# Varying a minibinder against a bacterial DUF4160 protein

The target is a bacterial DUF4160 domain-containing protein, or possibly one domain of it: MPTALRIGAYRFYFYSHDCGEPRHMHVDRENRSAKFWLDPDVSLAENHGYSRQELRTIERIIRDHRERLCNEWDAFCRGDTGTS

The starting design is a minibinder of 94 residues: SASKLFKLLKEIEKDKDLKKKFDKIISKAKKGEKESVNFVNAFINLAIQMEKGDGSKTEKAMNKLVDALNDIADEDEKFDDLADFMILNLGSNG

Predicted structure:
């Protein structure tokens, strides 16, 4: 089952079976999707339907929320519950 | 209802830089500039669909507005921050 969150108009998600891969996020809007690596720097991995300009917008959004996105990945894939 | 859109406009009005850029888009639309006209039409249609309460048509209208904002930012990167602000607030419920 995919883990998902929404930032603005975009839905970000990753699959549990992806935890063996480098950290990344799939991003959907309407019938468009893309995959972005989060490490070592934000970069496009795959694109299905987004224009170049929209990919630039998505990249800015990912960079601005990178800590949150990485934390969501780490919390799920590493089992980190963040006790304090 | 279109109250979400009114809140977005109020936030833009409070921010001097965003307001200046928004007003410039409206001015360009009055001059017939294609991307700015598309934005205004998409914004109006979104307001209409929100008032009608049709969730499917509202989401479609919202996506058209996102497309228009990306087109404006593509033409002139000075609008990146306004476009991002609006895109982030149009689809967010959390």
């Amino acid at each position: 089952m995919p883990t998902a969150l929404r930032i603005g108009a975009y839905r970000f998600y990753f699959y549990s079976h992806d935890c063996g891969e480098p950290r990344h996020m799939h991003v959907d809007r309407e019938n468009r999707s893309a995959k972005f690596w989060l490490d070592p720097d934000v970069s496009l991995a795959e694109n299905h339907g987004y224009s170049r300009q929209e990919l630039r917008t998505i990249e800015r959004i990912i960079r601005d929320h990178r800590e949150r996105l990485c934390n969501e990945w780490d919390a799920f894939c590493r089992g980190d519950t963040g006790t304090s | 209802s279109a109250s979400k859109l009114f809140k977005l406009l109020k936030e833009i009005e409070k921010d001097k830089d965003l307001k200046k850029k928004f007003d410039k888009i409206i001015s360009k639309a009055k001059k017939g500039e294609k991307e700015s006209v598309n934005f205004v039409n998409a914004f109006i249609n979104l307001a209409i669909q929100m008032e009608k309460g049709d969730g499917s048509k509202t989401e479609k209208a919202m996506n058209k507005l996102v497309d228009a904002l990306n087109d404006i930012a593509d033409e002139d990167e000075k609008f990146d921050d306004l476009a991002d602000f609006m895109i982030l607030n149009l689809g967010s419920n959390g």

The site on the target includes Q53, E54, R56, T57, R60, I61, D64 and H65 in helices, I7, Y10, R29 and R32 in strands, and G8, A9 and E30 in loops. The binder faces it with helices 4 and 5. Every structure and binding effect described here is a computational prediction, not a measurement.

## D84N

Binder D84, in helix 5, forms a salt bridge with target R60. Would the D84N mutant bind better or worse than the starting design?

Worse, by prediction, and the mutant has no reliable bound arrangement. Asparagine gives up the charge while staying polar, and probably offers nothing in exchange. D84 stays.

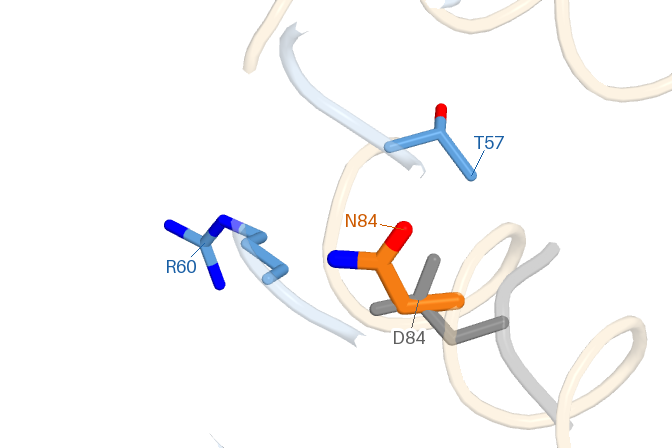
D84N beside target T57 and R60, with the old side chain gray, the new one orange and target residues blue. Only one of the repeated predictions is pictured each time, with dashes for its possible hydrogen bonds; a bond that most other predictions lack is treated as absent in the text.

## G94Q

Binder G94 ends the chain in a loop, without lasting contact with the target. Is it true that the G94Q mutant and the starting design bind about equally?

True, their predicted binding is about equal. Glutamine also finds no steady partner, which likely explains the result, although binder N63 now rests against target R29. The substitution is not kept.

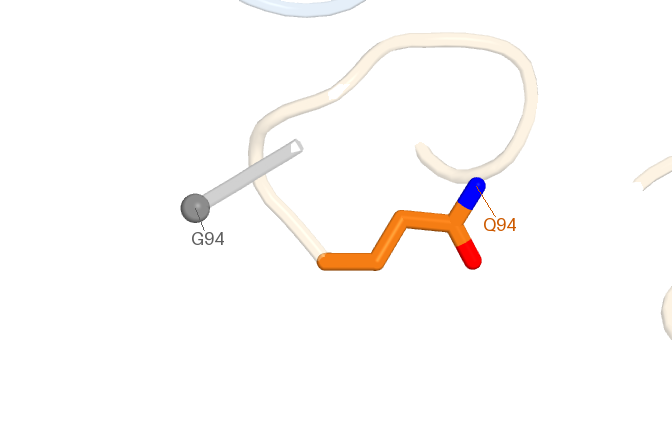
G94Q, with the old binder laid onto the new pose and no target residue near enough to draw.

## D67L

Binder D67, in helix 4, forms salt bridges with target R29 and R32 but lies near the like charges of E30 and E54. What verdict would you give D67L?

Unfavourable, as predicted binding goes down. The mutant's placement is uncertain. Leucine removes any repulsion from the glutamates, but losing the attraction to the arginines seems to cost more. D67 is retained.

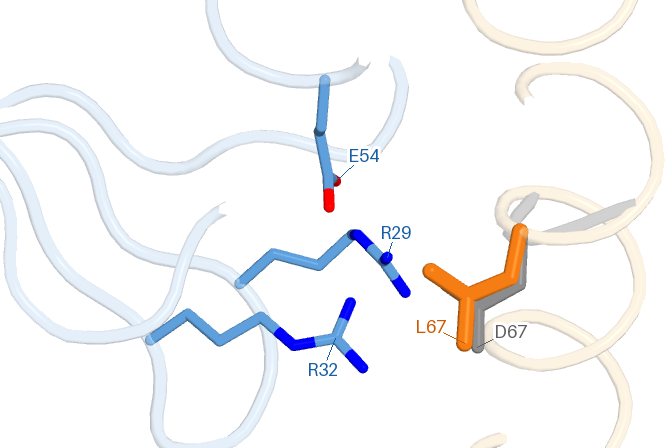
D67L laid onto the earlier design's pose, with target R29, R32 and E54.

## D67E

D67E lengthens the same binder side chain, the partner of target R29 and R32, by one methylene group. Would this mutant bind better or worse than the starting design?

It is predicted to bind worse, and no dependable complex emerges. Since the charge is unchanged, reach probably matters too: aspartate may place its carboxylate better among the target's mixed charges. The starting design stands.

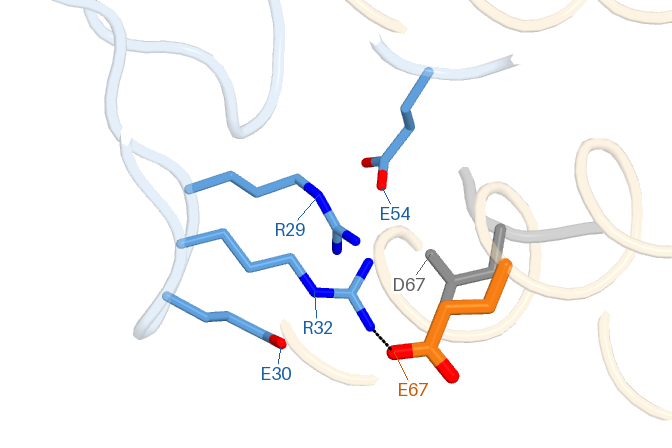
D67E among target R29, E30, R32 and E54.

## L88S

Binder L88, in helix 5, lies against target I7, G8, I61 and H65. True or false: the L88S mutant and the starting design bind about equally?

False, the mutant is predicted to bind better. Serine only grazes those residues, so the contacts do not explain the gain. Perhaps a smaller side chain lets the helix settle more comfortably. This mutant becomes the best design so far.

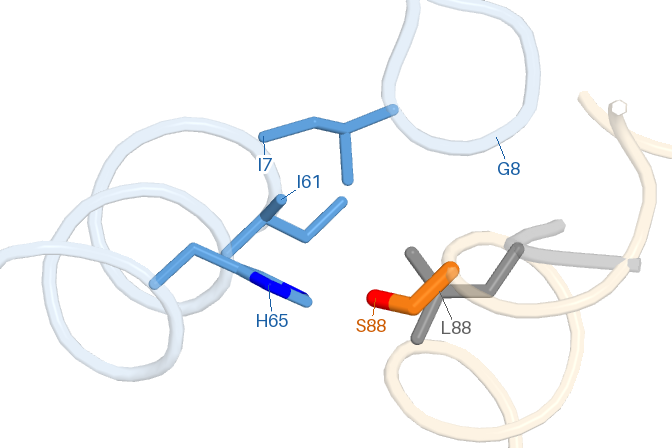
L88S with target I7, G8, I61 and H65.

## D67Q

With S88 in place, binder D67 still pairs with target R29 and R32, close to E30. How would you judge D67Q?

Unfavourable, with a large drop in predicted binding and no trustworthy pose. Glutamine is both neutral and longer, so the result fits the inference that this position needs aspartate's charge and reach together. The substitution is dropped.

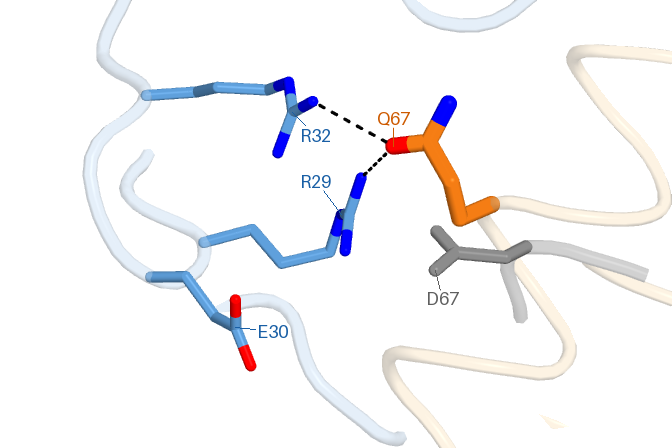
D67Q with target R29, E30 and R32.

## V66A

Binder V66, in helix 4, leans on target R29. Would the V66A mutant bind better or worse than the best design so far?

Far worse, the prediction says, and its position on the target is unresolved. Valine's branches probably support the nonpolar stem of the arginine, which alanine may be too short to reach. V66 remains.

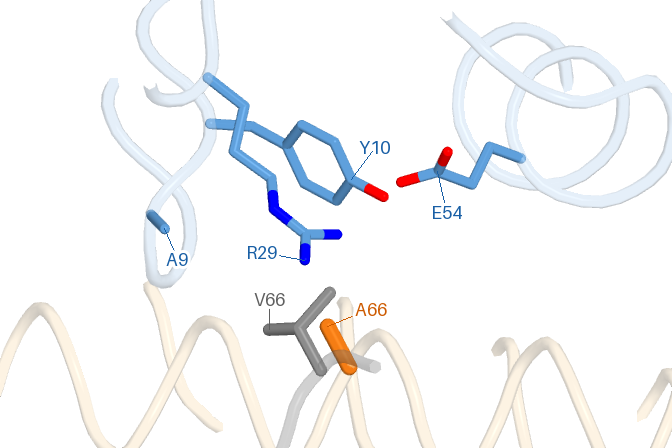
V66A with target A9, Y10, R29 and E54.

## D74L

Binder D74, in helix 4, sits against target Q53. Is it true that the D74L mutant binds about as well as the best design so far?

No, its computed binding is worse, and its contacts cannot be assigned reliably. Leucine may be a poor neighbour for the glutamine's polar amide, or may be left exposed to water. D74 is kept.

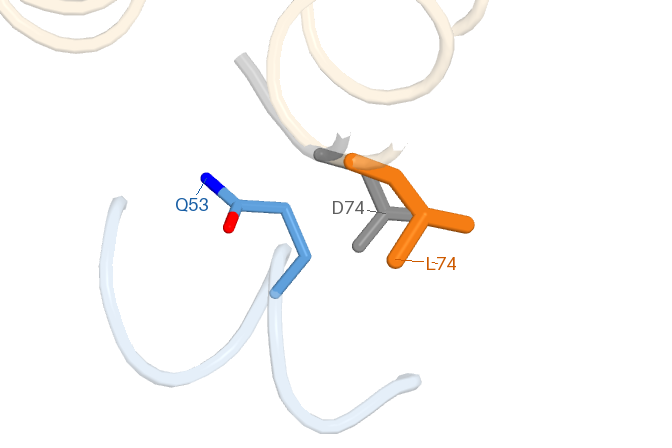
D74L beside target Q53.

## L90Y

Binder L90, in helix 5, only brushes target G8. What is your verdict on L90Y?

Unfavourable, since modelled binding falls. Tyrosine makes similarly faint contact, now with target A9, and such marginal contacts do not explain the loss. Leucine stays.

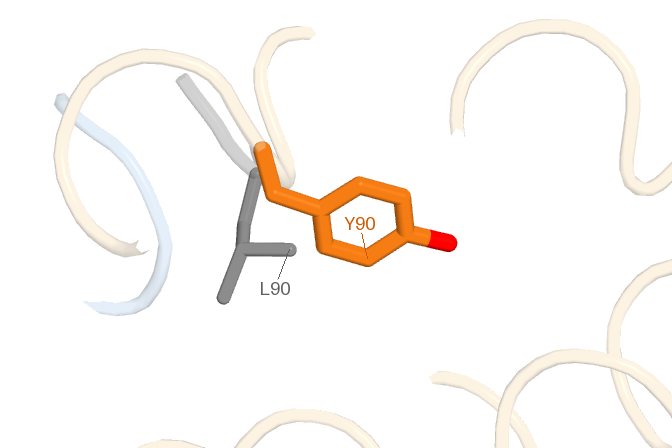
L90Y, with no target residue near enough to draw.

## E59R

Binder E59, in helix 4, makes glancing contact with target R6. Would the E59R mutant bind better or worse than the best design so far?

It is expected to bind far worse, and it adopts no convincing pose. Reversing the charge plausibly turns attraction to this arginine-rich surface into repulsion, which can act without close packing. E59 is retained.

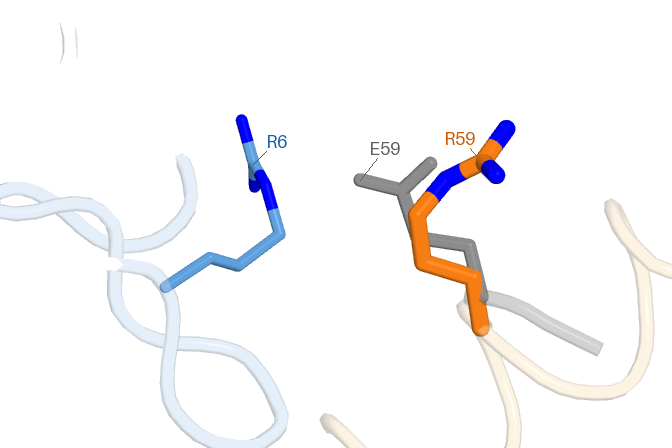
E59R beside target R6.

## N70Q

Binder N70, in helix 4, rests against target E54 and hydrogen-bonds to T57. True or false: the N70Q mutant and the best design so far bind about equally?

False, predicted binding is far worse, with the bound geometry left uncertain. Glutamine keeps the amide, but its extra length may carry that group past the threonine hydroxyl. N70 stays.

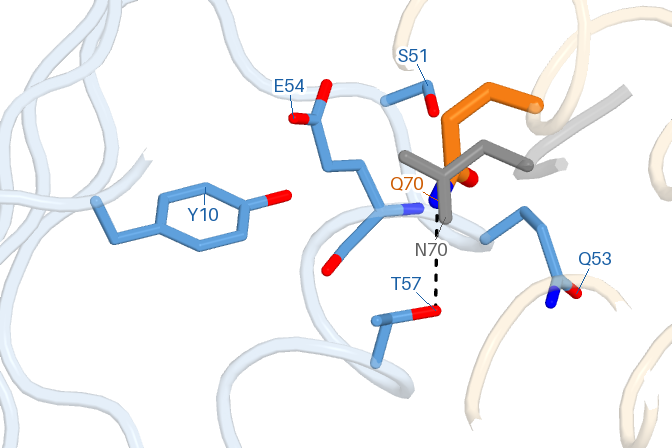
N70Q with target Y10, S51, Q53, E54 and T57.

## D84V

In the best design so far, binder D84 lies against target R60 and forms a salt bridge with it. What verdict would you give D84V?

Favourable, with a large rise in predicted binding. Valine nestles against target T57 and R60, and its neighbours rearrange. Binder D81 gains a salt bridge with R60, while binder D80 loses its packing and salt bridge there and hydrogen-bonds to target Q53. Binder A73 also meets Q53.

Valine probably covers the threonine's methyl group and the arginine's stem while D81 satisfies the charge. Asparagine, also neutral but tried before L88S, offers no comparable nonpolar surface. D84V is carried forward with L88S.

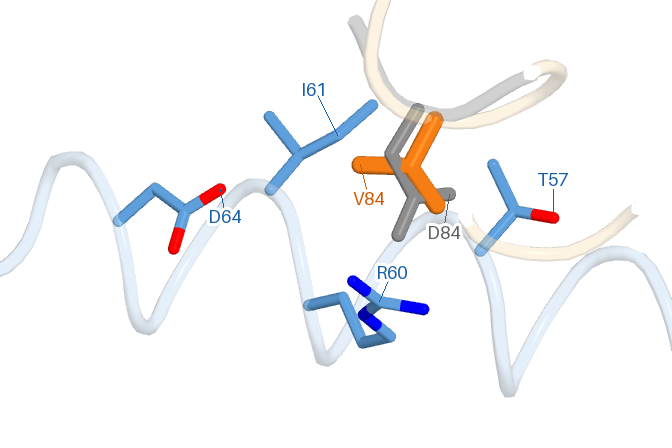
D84V with target T57, R60, I61 and D64.

## D80M

Binder D80, in helix 5, now hydrogen-bonds to target Q53 and forms a salt bridge with R56. Would the D80M mutant bind better or worse than the best design so far?

Better, by prediction. Methionine lies along target R56 and T57, while binder A73 loses its contact with Q53. A flexible nonpolar chain fitted against these residues seems to be worth more than the polar bonds it replaces, for which water competes. D80M joins D84V and L88S.

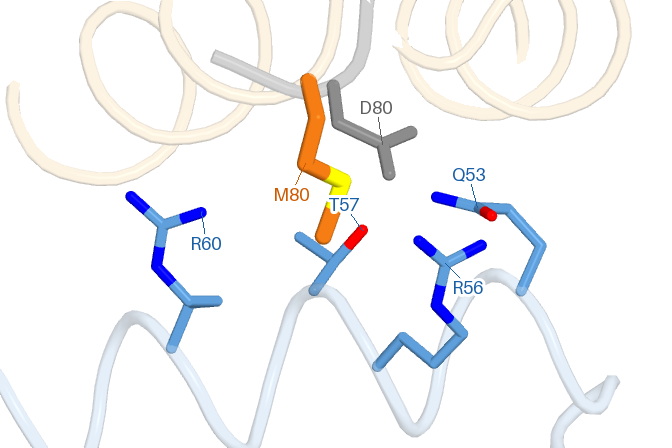
D80M with target Q53, R56, T57 and R60.

## G91S

Binder G91, in helix 5, just reaches target G8. Is it true that the G91S mutant and the best design so far bind about equally?

True, computed binding is about the same. Serine also merely skims G8, so its hydroxyl apparently adds little. Glycine remains.

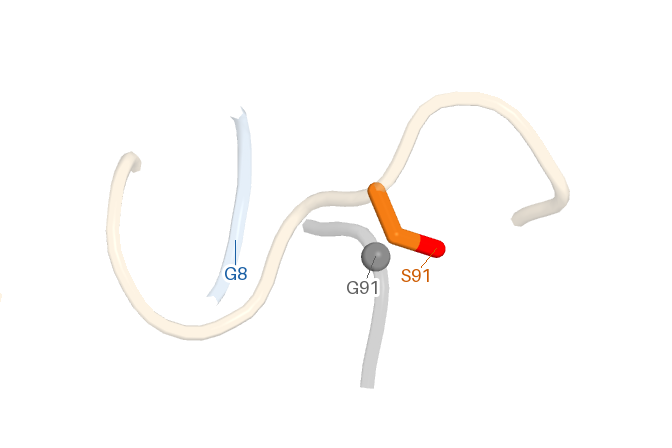
G91S beside target G8.

## M80F

Binder M80 covers parts of target R56 and T57. How would you judge M80F?

Neutral, as predicted binding is flat. Phenylalanine keeps those contacts and also reaches target R60. Nonpolar coverage seems to be what matters here, and methionine may already supply enough. M80 is kept.

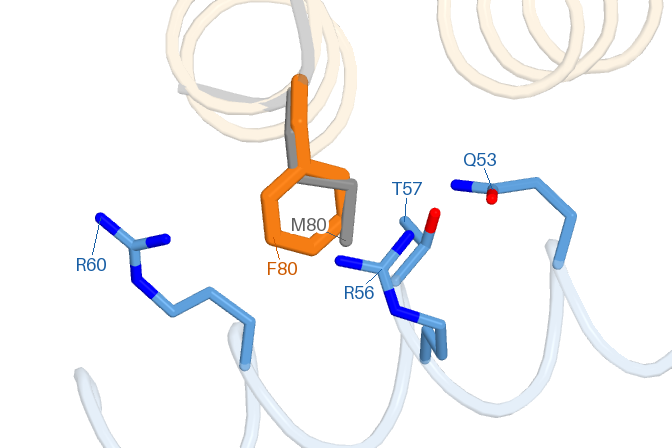
M80F with target Q53, R56, T57 and R60.

## E77Y

Binder E77, in helix 5, forms a salt bridge with target R56. Would the E77Y mutant bind better or worse than the best design so far?

Neither, as it is predicted to bind about the same. Tyrosine gives up the salt bridge and only grazes target R60, which suggests that this charge pair contributes little overall. E77 stays.

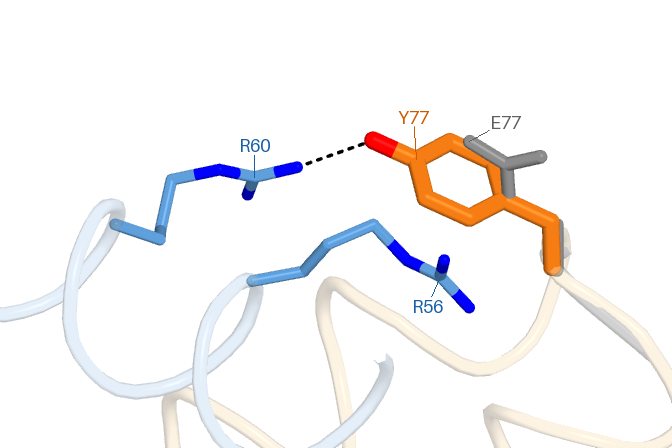
E77Y with target R56 and R60.

## D80M, D84V and L88S together

The best design overall carries these three substitutions and is predicted to bind far better than the start: SASKLFKLLKEIEKDKDLKKKFDKIISKAKKGEKESVNFVNAFINLAIQMEKGDGSKTEKAMNKLVDALNDIADEDEKFMDLAVFMISNLGSNG

Its interface is modelled with confidence. Alongside the contacts of V66, D67, N70 and D74 in helix 4, binder M62 meets target A9, and binder N63 hydrogen-bonds to target R29 and rests against E30. In helix 5, beyond M80 and V84, binder I87 lies against target Y10, and binder S88 forms a backbone-to-backbone hydrogen bond with target G8.

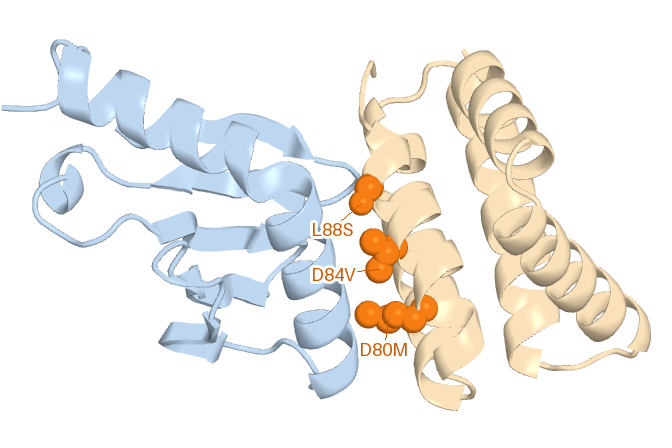
The whole final complex, with the target pale blue, the binder pale orange and side chains that differ from the start as orange spheres.

## What this target wants from a binder

On binder helix 4, the predictions favour closely matched side chains: aspartate at 67 for target R29 and R32, asparagine at 70 for T57, and valine at 66 against R29. They also favour keeping the acids at binder positions 59 and 74.

On helix 5, they favour nonpolar packing over target R56, T57 and R60, from methionine or phenylalanine at 80 and valine at 84, with binder D81 nearby to pair with R60. At 88, small serine is preferred to leucine. The substitutions tried at 77, 91 and 94 make little predicted difference.

The predictions argue against lengthening binder residues 67 or 70, neutralising 67, shrinking 66 or reversing the charge at 59, and against leucine at 74, asparagine at 84 or tyrosine at 90.